Target, a DUF4268 domain-containing protein from Chloroflexota: MPPRRVRISAGGARQRPARASGSLTIRDFLARVHEGVAARIGPALDGFETRQRFGYLQFFRGSPDVHYEVWAQRKTARVEIGLHFEGERDRNYEAAELLALRAPDVQAAIGPEYELEEWTPAWTRLHRSFDAPSLTPELAGEAAERVVALMRGLEPIIEQMELRR

Starting minibinder, 75 residues: MAKPRLTKEEFEELQSQISEDPTEEELDRVVKAFARKHGLTTSQLAEAVHEQGPEFRADGVLPRYLFYNLPDDDE

Here is the predicted structure of the unmutated complex.
Amino acid sequence: MPPRRVRISAGGARQRPARASGSLTIRDFLARVHEGVAARIGPALDGFETRQRFGYLQFFRGSPDVHYEVWAQRKTARVEIGLHFEGERDRNYEAAELLALRAPDVQAAIGPEYELEEWTPAWTRLHRSFDAPSLTPELAGEAAERVVALMRGLEPIIEQMELRR
Amino acid sequence: MAKPRLTKEEFEELQSQISEDPTEEELDRVVKAFARKHGLTTSQLAEAVHEQGPEFRADGVLPRYLFYNLPDDDE
């Protein structure tokens, strides 16, 4: 699987996400996504921890090496949603191989739109991206809904295959 | 002209300059100062972080920032 190509914009000036009326900053967008997840997550998904850093928001149980992510990408004007494996290389690749063996179950659980990819020489992810020329409250709500659906669909598979061990 | 590689010590230096929840301003300042100190463009630093970050157990904020959020302004 090829790594995602970096898009390069010319110029020396830094771009900020406040380019459109009604657009949230990246930080405020991710905070709103977090609130939306909290409002939708039920007792079956208790025990998730959250980590927010500039540009991304993660949900995980135990180790953050296996986490769900919402990632705002200014250069590409997209938002990524996925399940990331960012632990030891061999474990990351093993997890990806196991998900590939369960591809019909994964597709049944979350739909056909997610791609399983390497990114960096050691990390793997099951993800998709959405156009986000503006970071709106409506998009934050949609992102929250999609992350919760991803958690609901994938957590049984993760447990069955012991991908967090 | 050599491919940019950092030693473990250099990578740890970079990571130590970034707080747990860095602002965009902090990331921009730290990354540009570090690149300058080591004679790298920000694109070269991004490549090194992408290739070596997981090896050094680095936090993922740098590869995400460098490739997807930092505007290129040095070449």
């Amino acid at each position: 699987m090829p790594p995602r190509r970096v898009r390069i914009s010319a110029g020396g000036a830094r771009q900020r996400p406040a380019r459109a009326s009604g657009s949230l900053t990246i930080r405020d967008f991710l905070a709103r996504v977090h609130e939306g997840v909290a409002a939708r997550i039920g007792p079956a998904l208790d025990g998730f921890e959250t980590r927010q850093r500039f540009g991304y928001l993660q949900f995980f149980r135990g180790s953050p090496d296996v986490h769900y992510e919402v990632w705002a990408q200014r250069k590409t004007a997209r938002v990524e949603i996925g399940l990331h494996f960012e632990g030891e290389r061999d474990r990351n690749y093993e997890a990806a191989e196991l998900l590939a063996l369960r591809a019909p179950d994964v597709q049944a659980a979350i739909g056909p739109e997610y791609e399983l990819e390497e990114w960096t020489p050691a990390w793997t992810r099951l993800h998709r991206s959405f156009d986000a020329p503006s970071l709106t409250p409506e998009l934050a709500g949609e992102a929250a809904e999609r992350v919760v659906a991803l958690m609901r669909g994938l957590e049984p598979i993760i447990e069955q295959m012991e991908l967090r061990r | 002209m050599a491919k940019p590689r950092l030693t473990k010590e250099e990578f740890e230096e970079l990571q130590s300059q970034i707080s747990e929840d860095p602002t965009e301003e902090e990331l921009d300042r730290v990354v540009k100062a570090f690149a300058r100190k080591h004679g790298l463009t920000t694109s070269q630093l991004a490549e090194a972080v992408h290739e070596q970050g997981p090896e050094f157990r680095a936090d993922g904020v740098l590869p995400r920032y460098l490739f997807y959020n930092l505007p290129d302004d040095d070449e």

The site is a stretch of target strands and loops displaying the aromatic residues Phe54, Tyr56, Trp71, Trp119 and Trp123. Among and around them lie the target's acidic Glu69 and Glu86 and basic Arg53, Arg74 and Lys75. The binder meets this surface mainly with helix 4, helped by helices 2 and 3 and nearby loops.

Every structure and binding effect described here is computed, not measured. Each design is made from, and compared with, the best one so far, called the parent.

## Design 1

Asp28Trp is predicted to be strongly deleterious. Neither side chain at this helix 2 position holds a steady target contact, yet the binder shifts, losing contacts with target Thr120, Ala122 and Tyr56. The effect appears indirect, and the contacts do not reveal its cause.

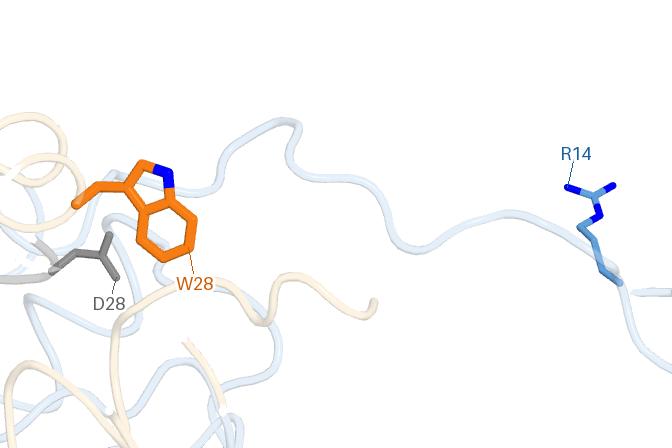
Asp28Trp near target Arg14, with the old side chain in gray, the new one in orange and the target in blue. Dashes in these pictures mark polar contacts in a single prediction; the discussion ignores those that don't recur across predictions.

## Design 2

Asp21Asn/Leu27Asn/Arg64Gln/Phe67Met is predicted to be strongly deleterious, leaving no reliable binding mode. In the parent, binder Asp21 pairs with target Arg27, binder Leu27 rests on target Phe54, and binder Arg64 pairs with target Glu69 and Glu86. Binder Phe67 only grazes target Lys75. Lost charge pairing and hydrophobic contact could both contribute.

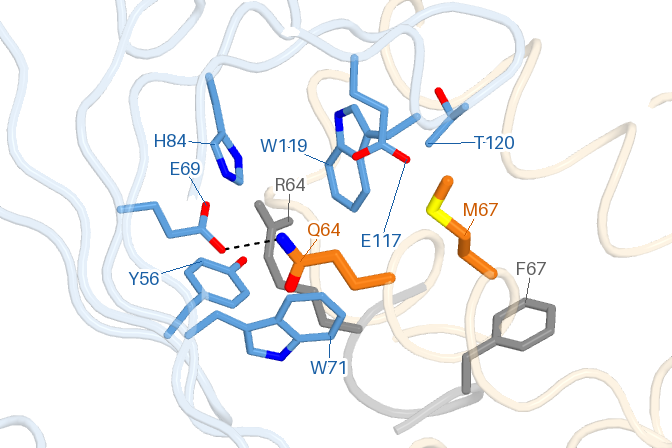
Arg64Gln and Phe67Met, with target residues including Tyr56, Glu69, Trp71 and Trp119.

## Design 3

For Asp59Gln, the predicted effect is strongly deleterious. The binder's loop aspartate forms a salt bridge with target Arg53 and a hydrogen bond with target Tyr56. With glutamine the binder cannot be placed confidently, suggesting that this loop needs a short, negatively charged side chain.

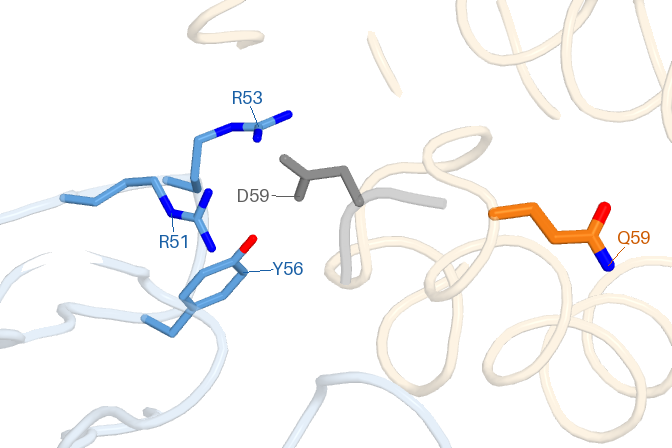
Asp59Gln laid onto the parent's pose, beside target Arg51, Arg53 and Tyr56.

## Design 4

Gly60Phe, in helix 4, is predicted to be deleterious. Glycine hardly reaches target Tyr56 and Trp123, whereas phenylalanine lies against target Arg51, Tyr56 and Glu86. Binder Asp59 loses its hydrogen bond to target Tyr56. The added contact does not pay, perhaps because the start of this helix favors glycine's small size or backbone freedom.

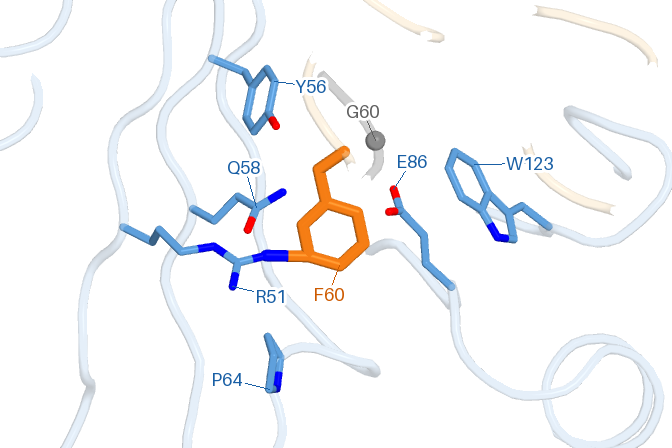
Gly60Phe, with target residues including Arg51, Tyr56, Glu86 and Trp123.

## Design 5

On its own, Arg64Leu is predicted to be strongly deleterious, and no dependable complex emerges. The helix 4 arginine lies against target Tyr56, Trp71 and Trp119, forms salt bridges with target Glu69 and Glu86, and hydrogen bonds to target His84. Leucine offers hydrophobic surface but no charge or side-chain donors, which this aromatic yet acidic pocket probably needs.

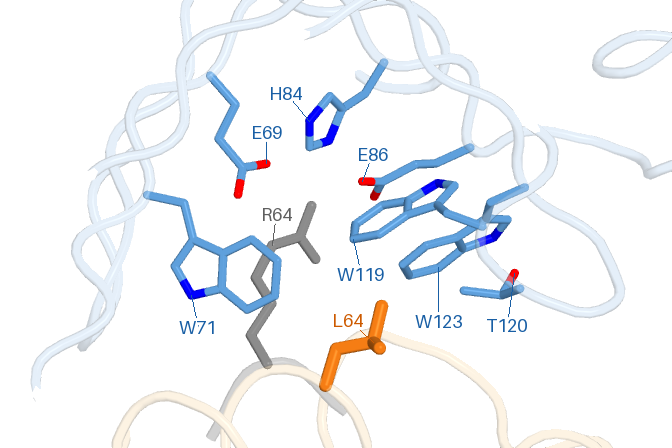
Arg64Leu, with target residues including Glu69, Trp71, His84, Glu86 and Trp119.

## Design 6

Pro4Lys/Glu55Val/Phe67Met is predicted to be beneficial and becomes the parent. Binder position 4 stays out of steady contact, Val55 in helix 3 now brushes target Pro121 and Ala122, and binder Met67 grazes target Lys75 as phenylalanine did. Binder Leu66 gains a backbone hydrogen bond to target Lys75, while the bonds from binder Asp59 to target Tyr56 and binder Asn69 to the target Arg74 backbone disappear. These changes do not clearly explain the gain or single out a substitution.

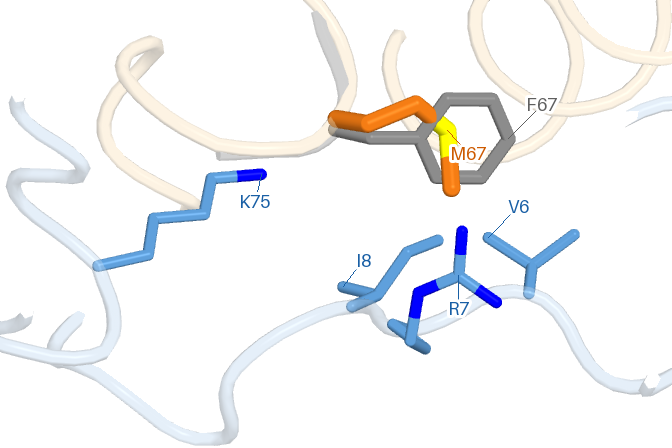
Phe67Met with target Val6, Arg7, Ile8 and Lys75.

## Design 7

Leu66Gly is predicted to be strongly deleterious, with the binder's placement now uncertain. The leucine bonds to target Lys75 through its backbone, which glycine also has. The likelier cost is therefore within the binder, since glycine favors helices poorly and has no side chain to support helix 4.

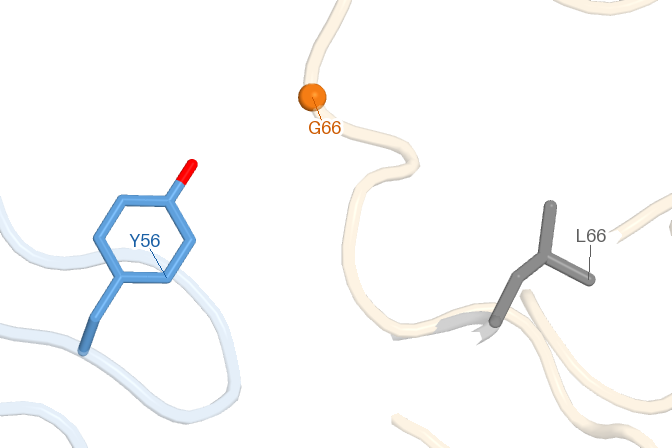
Leu66Gly laid onto the parent's pose, with target Tyr56.

## Design 8

Together, His50Thr/Val61Met/Leu66Gln/Pro71Gln are predicted to be strongly deleterious, and no convincing pose is found. In the parent, binder His50 leans on target Thr120, binder Val61 sits against and bonds to target Tyr56, and binder Leu66 bonds to target Lys75. Binder Pro71 has no steady partner. With helices 3 and 4 both altered, the cause cannot be assigned.

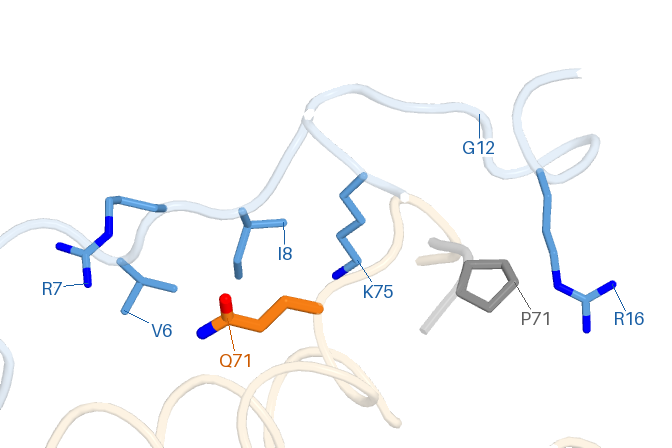
Pro71Gln laid onto the parent's pose, with target residues including Arg7, Arg16 and Lys75.

## Design 9

Pro63Val is predicted to be beneficial and is carried forward. Both side chains rest against target Trp123, so no new partner accounts for the gain. Valine may fit the indole ring better, or ease the backbone geometry early in helix 4.

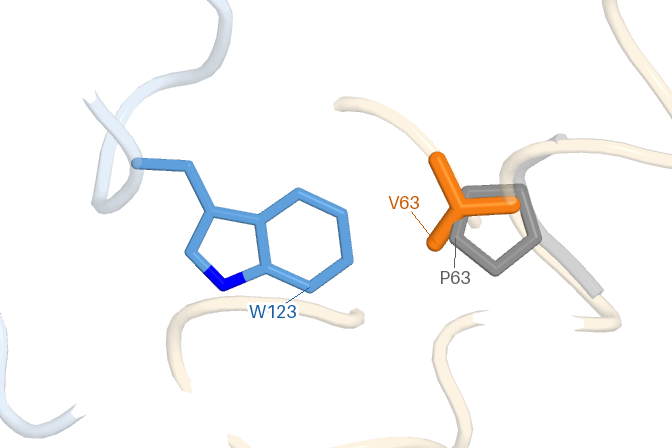
Pro63Val beside target Trp123.

## Design 10

The prediction for Val61Asp/Arg64Asp/Leu66Val is strongly deleterious, without a trustworthy pose. Binder Val61 gives up its nonpolar surface against target Arg53 and Tyr56, while binder Leu66 only skims target Lys75 in this parent. Aspartate at binder position 64 would face target Glu69 and Glu86, making repulsion a plausible contributor, though it is not isolated here.

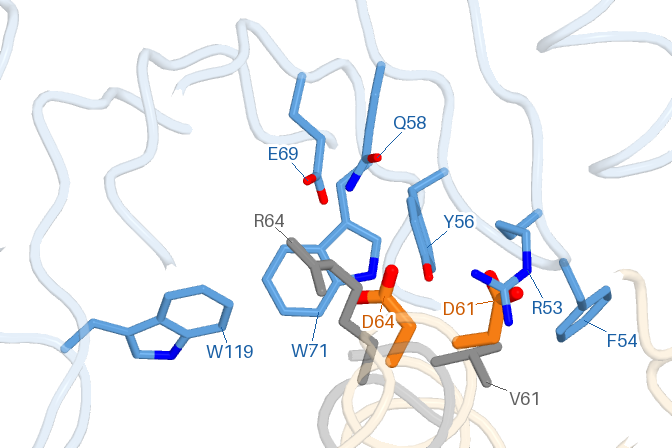
Arg64Asp and Val61Asp laid onto the parent's pose, with target residues including Arg53, Tyr56, Glu69 and Trp71.

## Design 11

Glu20Gln/Val61Phe/Asn69Glu is predicted to be deleterious. Binder Gln20 loses the backbone hydrogen bond to target Arg53, and binder Phe61 keeps target Tyr56 but not Arg53. The new glutamate leaves target Phe54 and Ala72 for Gln73 and bonds to the target Arg74 backbone. Binder Tyr68 also loses its backbone pairing with target Arg74 and Lys75, suggesting that the end of helix 4 sits less well.

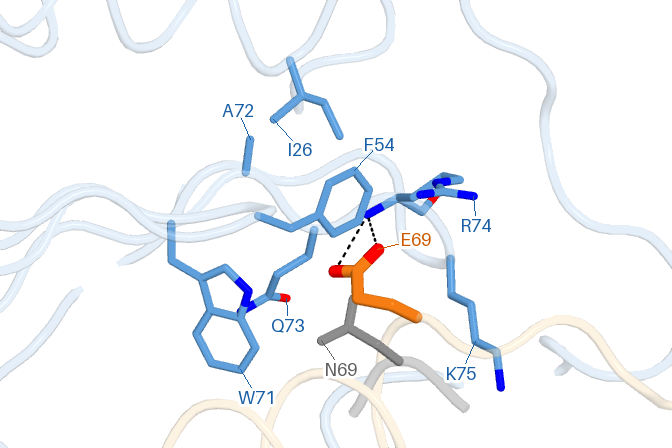
Asn69Glu, with target residues including Phe54, Ala72, Gln73 and Arg74.

## Design 12

Arg57Asn is predicted to be deleterious. In the current parent, this loop arginine forms salt bridges with target Asp65 and Glu88 and lies over target Gly87. Asparagine, shorter and uncharged, keeps none of this, which probably explains the cost. Binder Asp59 and Val61 also let go of target Arg53.

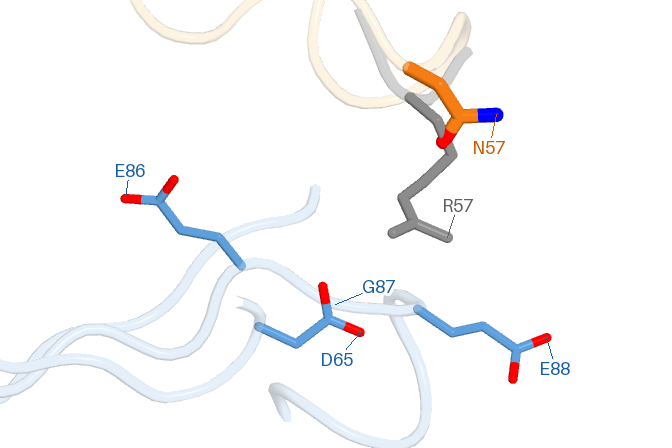
Arg57Asn with target Asp65, Glu86, Gly87 and Glu88.

## Design 13

A strongly deleterious effect is predicted for Glu24Tyr/Leu27Tyr/Leu70Gln. In the parent's helix 2, Glu24 and Leu27 cover target Phe54, and the glutamate pairs with target Arg74. The tyrosines retain only a glancing contact with Phe54, and the binder shifts, although its Gln70 gains a backbone bond to target Lys75. The rings may be too bulky for this edge of the site.

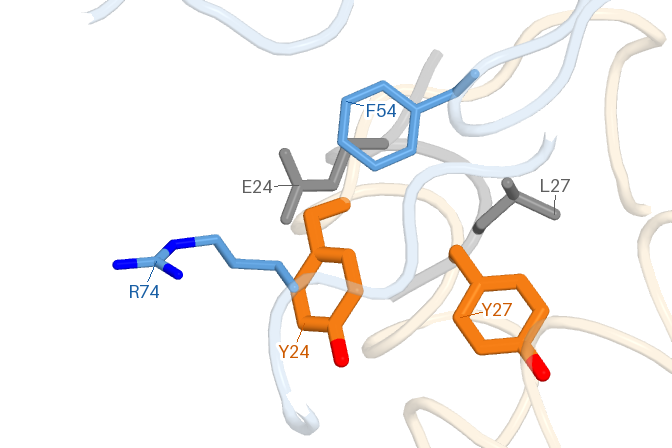
Glu24Tyr and Leu27Tyr with target Phe54 and Arg74.

## Design 14

Pro22Leu/Glu51Asn/Ala58Ser is predicted to be strongly deleterious. Binder position 51 in helix 3 comes off target Pro121. The light contacts of binder Pro22 with target Arg53 and Phe54, and of binder Ala58 with target Trp123, vanish. Target Arg53 gains a salt bridge with binder Glu20 but loses binder Val61. These modest changes explain the large effect poorly, and altered loop shape may contribute.

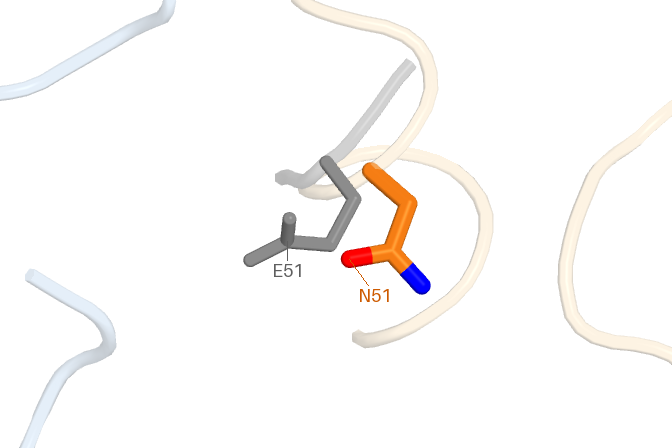
Glu51Asn with the parent laid onto the new pose and no target residue close enough to draw.

## Design 15

Gly60Leu/Met67Ile/Tyr68Ala/Asp72Tyr is predicted to be deleterious. Binder Leu60 and Ile67 gain packing against target Trp123 and Trp71, respectively. Binder Ala68 keeps tyrosine's partners, including the backbone bonds to target Arg74 and Lys75, but offers less surface. Salt bridges from binder Asp72 to target Lys75 and binder Asp59 to target Arg53 are lost, and the new packing apparently fails to compensate.

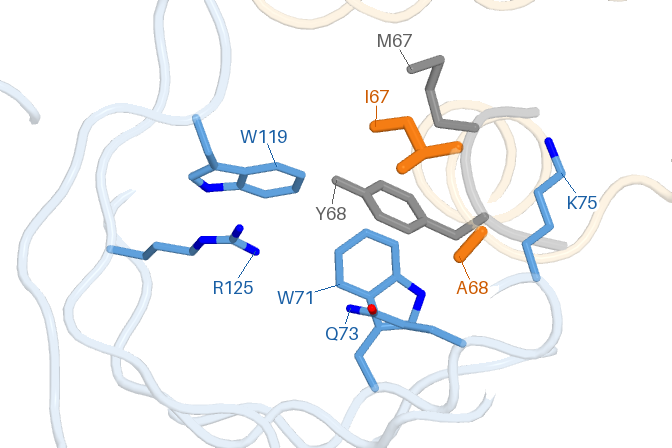
Tyr68Ala and Met67Ile with target Trp71, Gln73, Lys75, Trp119 and Arg125.

## Design 16

The combination Asp59Asn/Val63Phe/Arg64Tyr is predicted to be strongly deleterious. Binder Phe63 spreads over target Trp119, Thr120 and Trp123. Binder Tyr64 lies among target Phe54, Tyr56 and Trp71 and bonds to the target backbone at Gly55 and Ala72. However, the salt bridges to target Arg53, Glu69 and Glu86 are gone. Read with designs 3 and 5, this suggests that aromatic packing cannot replace those charges.

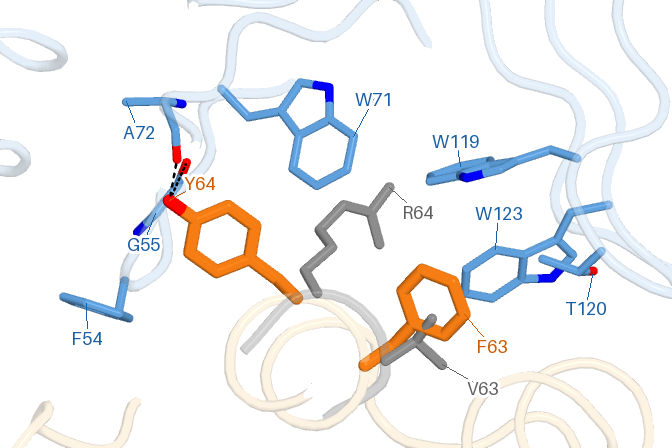
Arg64Tyr and Val63Phe, with target residues including Phe54, Trp71, Trp119 and Trp123.

## Design 17

Alone, Glu51Asn is predicted to be roughly neutral, so the parent stays. The shorter side chain loosens the contact with target Pro121, which seems to matter little. The loss in design 14 thus probably comes from its other substitutions or from the combination.

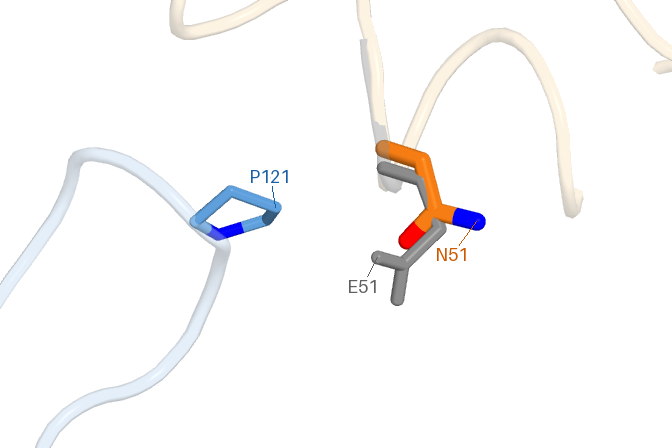
Glu51Asn beside target Pro121.

## Design 18

Ile18Leu/Lys32Arg/Ala48Ile/Glu51Asn is predicted to be beneficial and becomes the parent. Binder positions 18 (loop), 32 (helix 2) and 48 (helix 3) make no steady target contact before or after, and binder Asn51 again only brushes target Pro121. Binder Asp21 gains a salt bridge with target Arg53. Since Glu51Asn alone is about neutral, the others may help indirectly, perhaps through the binder's own packing.

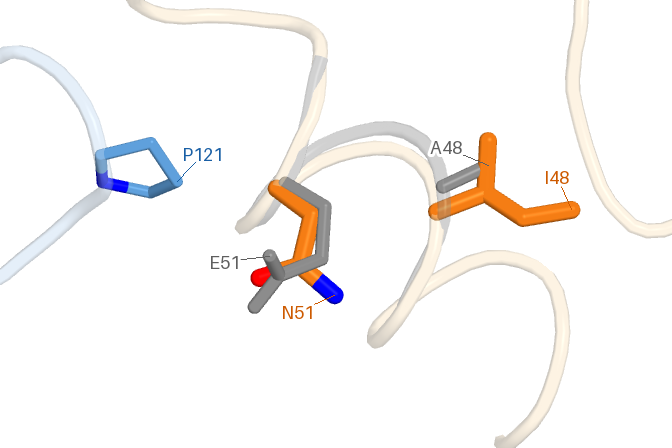
Glu51Asn and Ala48Ile with target Pro121.

## Design 19

Pro54Gln/Val61Trp/Met67Ser is predicted to be strongly deleterious. Locally little is lost: binder Gln54 stays on target Thr120 and Trp123 and adds a hydrogen bond to the threonine, while binder Trp61 and Ser67 keep their predecessors' partners. Elsewhere, binder Glu20 loses its backbone bond to target Arg53, and binder Arg57 loses target Asp65 and Gly87. The substitutions may unsettle those binder loops.

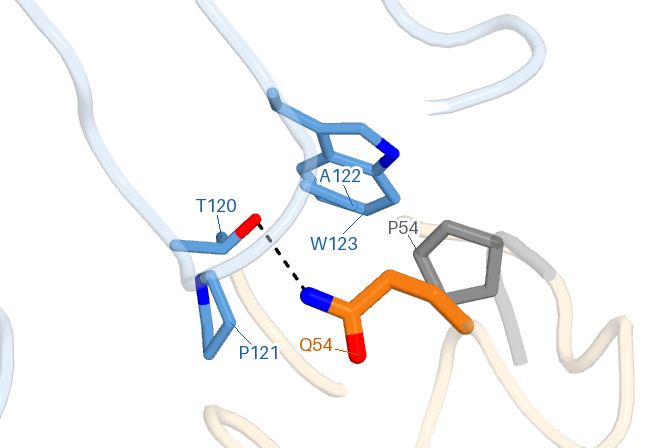
Pro54Gln with target Thr120, Pro121, Ala122 and Trp123.

## The resulting binder

Design 18 is the best overall: MAKKRLTKEEFEELQSQLSEDPTEEELDRVVRAFARKHGLTTSQLAEIVHNQGPVFRADGVLVRYLMYNLPDDDE

It carries Pro4Lys/Ile18Leu/Lys32Arg/Ala48Ile/Glu51Asn/Glu55Val/Pro63Val/Phe67Met, a set predicted to be strongly beneficial relative to the start, and its interface is modelled with confidence.

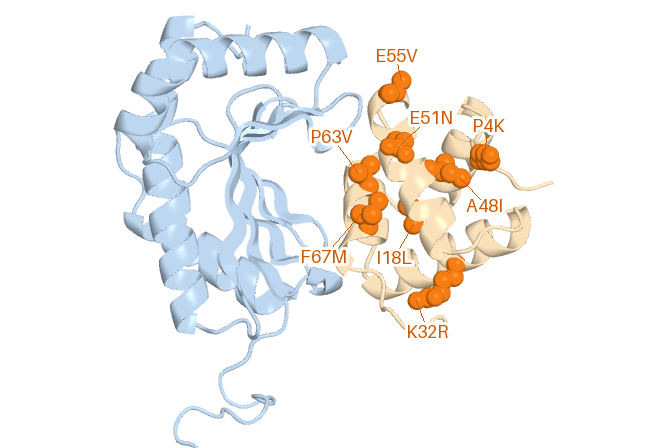
The final complex, with the target in pale blue, the binder in pale orange and side chains that differ from the start as orange spheres.

## What the predictions favor

The predictions favor a binder anchored by Arg64, whose long, cationic side chain lies among the target's aromatic rings and reaches target Glu69 and Glu86. Matching charges in the preceding loop support it, with binder Asp59 facing target Arg53 and binder Arg57 facing target Asp65 and Glu88. In helix 4, single substitutions favor glycine over phenylalanine at 60, valine over proline at 63 against target Trp123, and leucine over glycine at 66.

Other preferences rest on combined substitutions and are less certain. They favor keeping binder Glu24 and Leu27 on target Phe54, binder Val61 on target Tyr56, and binder His50 and Pro54 by target Thr120. Binder Tyr68 and Asn69 hold the end of helix 4 along the target backbone from Ala72 to Lys75.

The changes to avoid are removing the charges at binder positions 57, 59 and 64, and adding bulky rings at 24, 27, 28, 60 or 61, even where they create contacts. Apart from Pro63Val, the predicted gains come from grouped substitutions at the rim or away from the target, with the charged anchors left in place.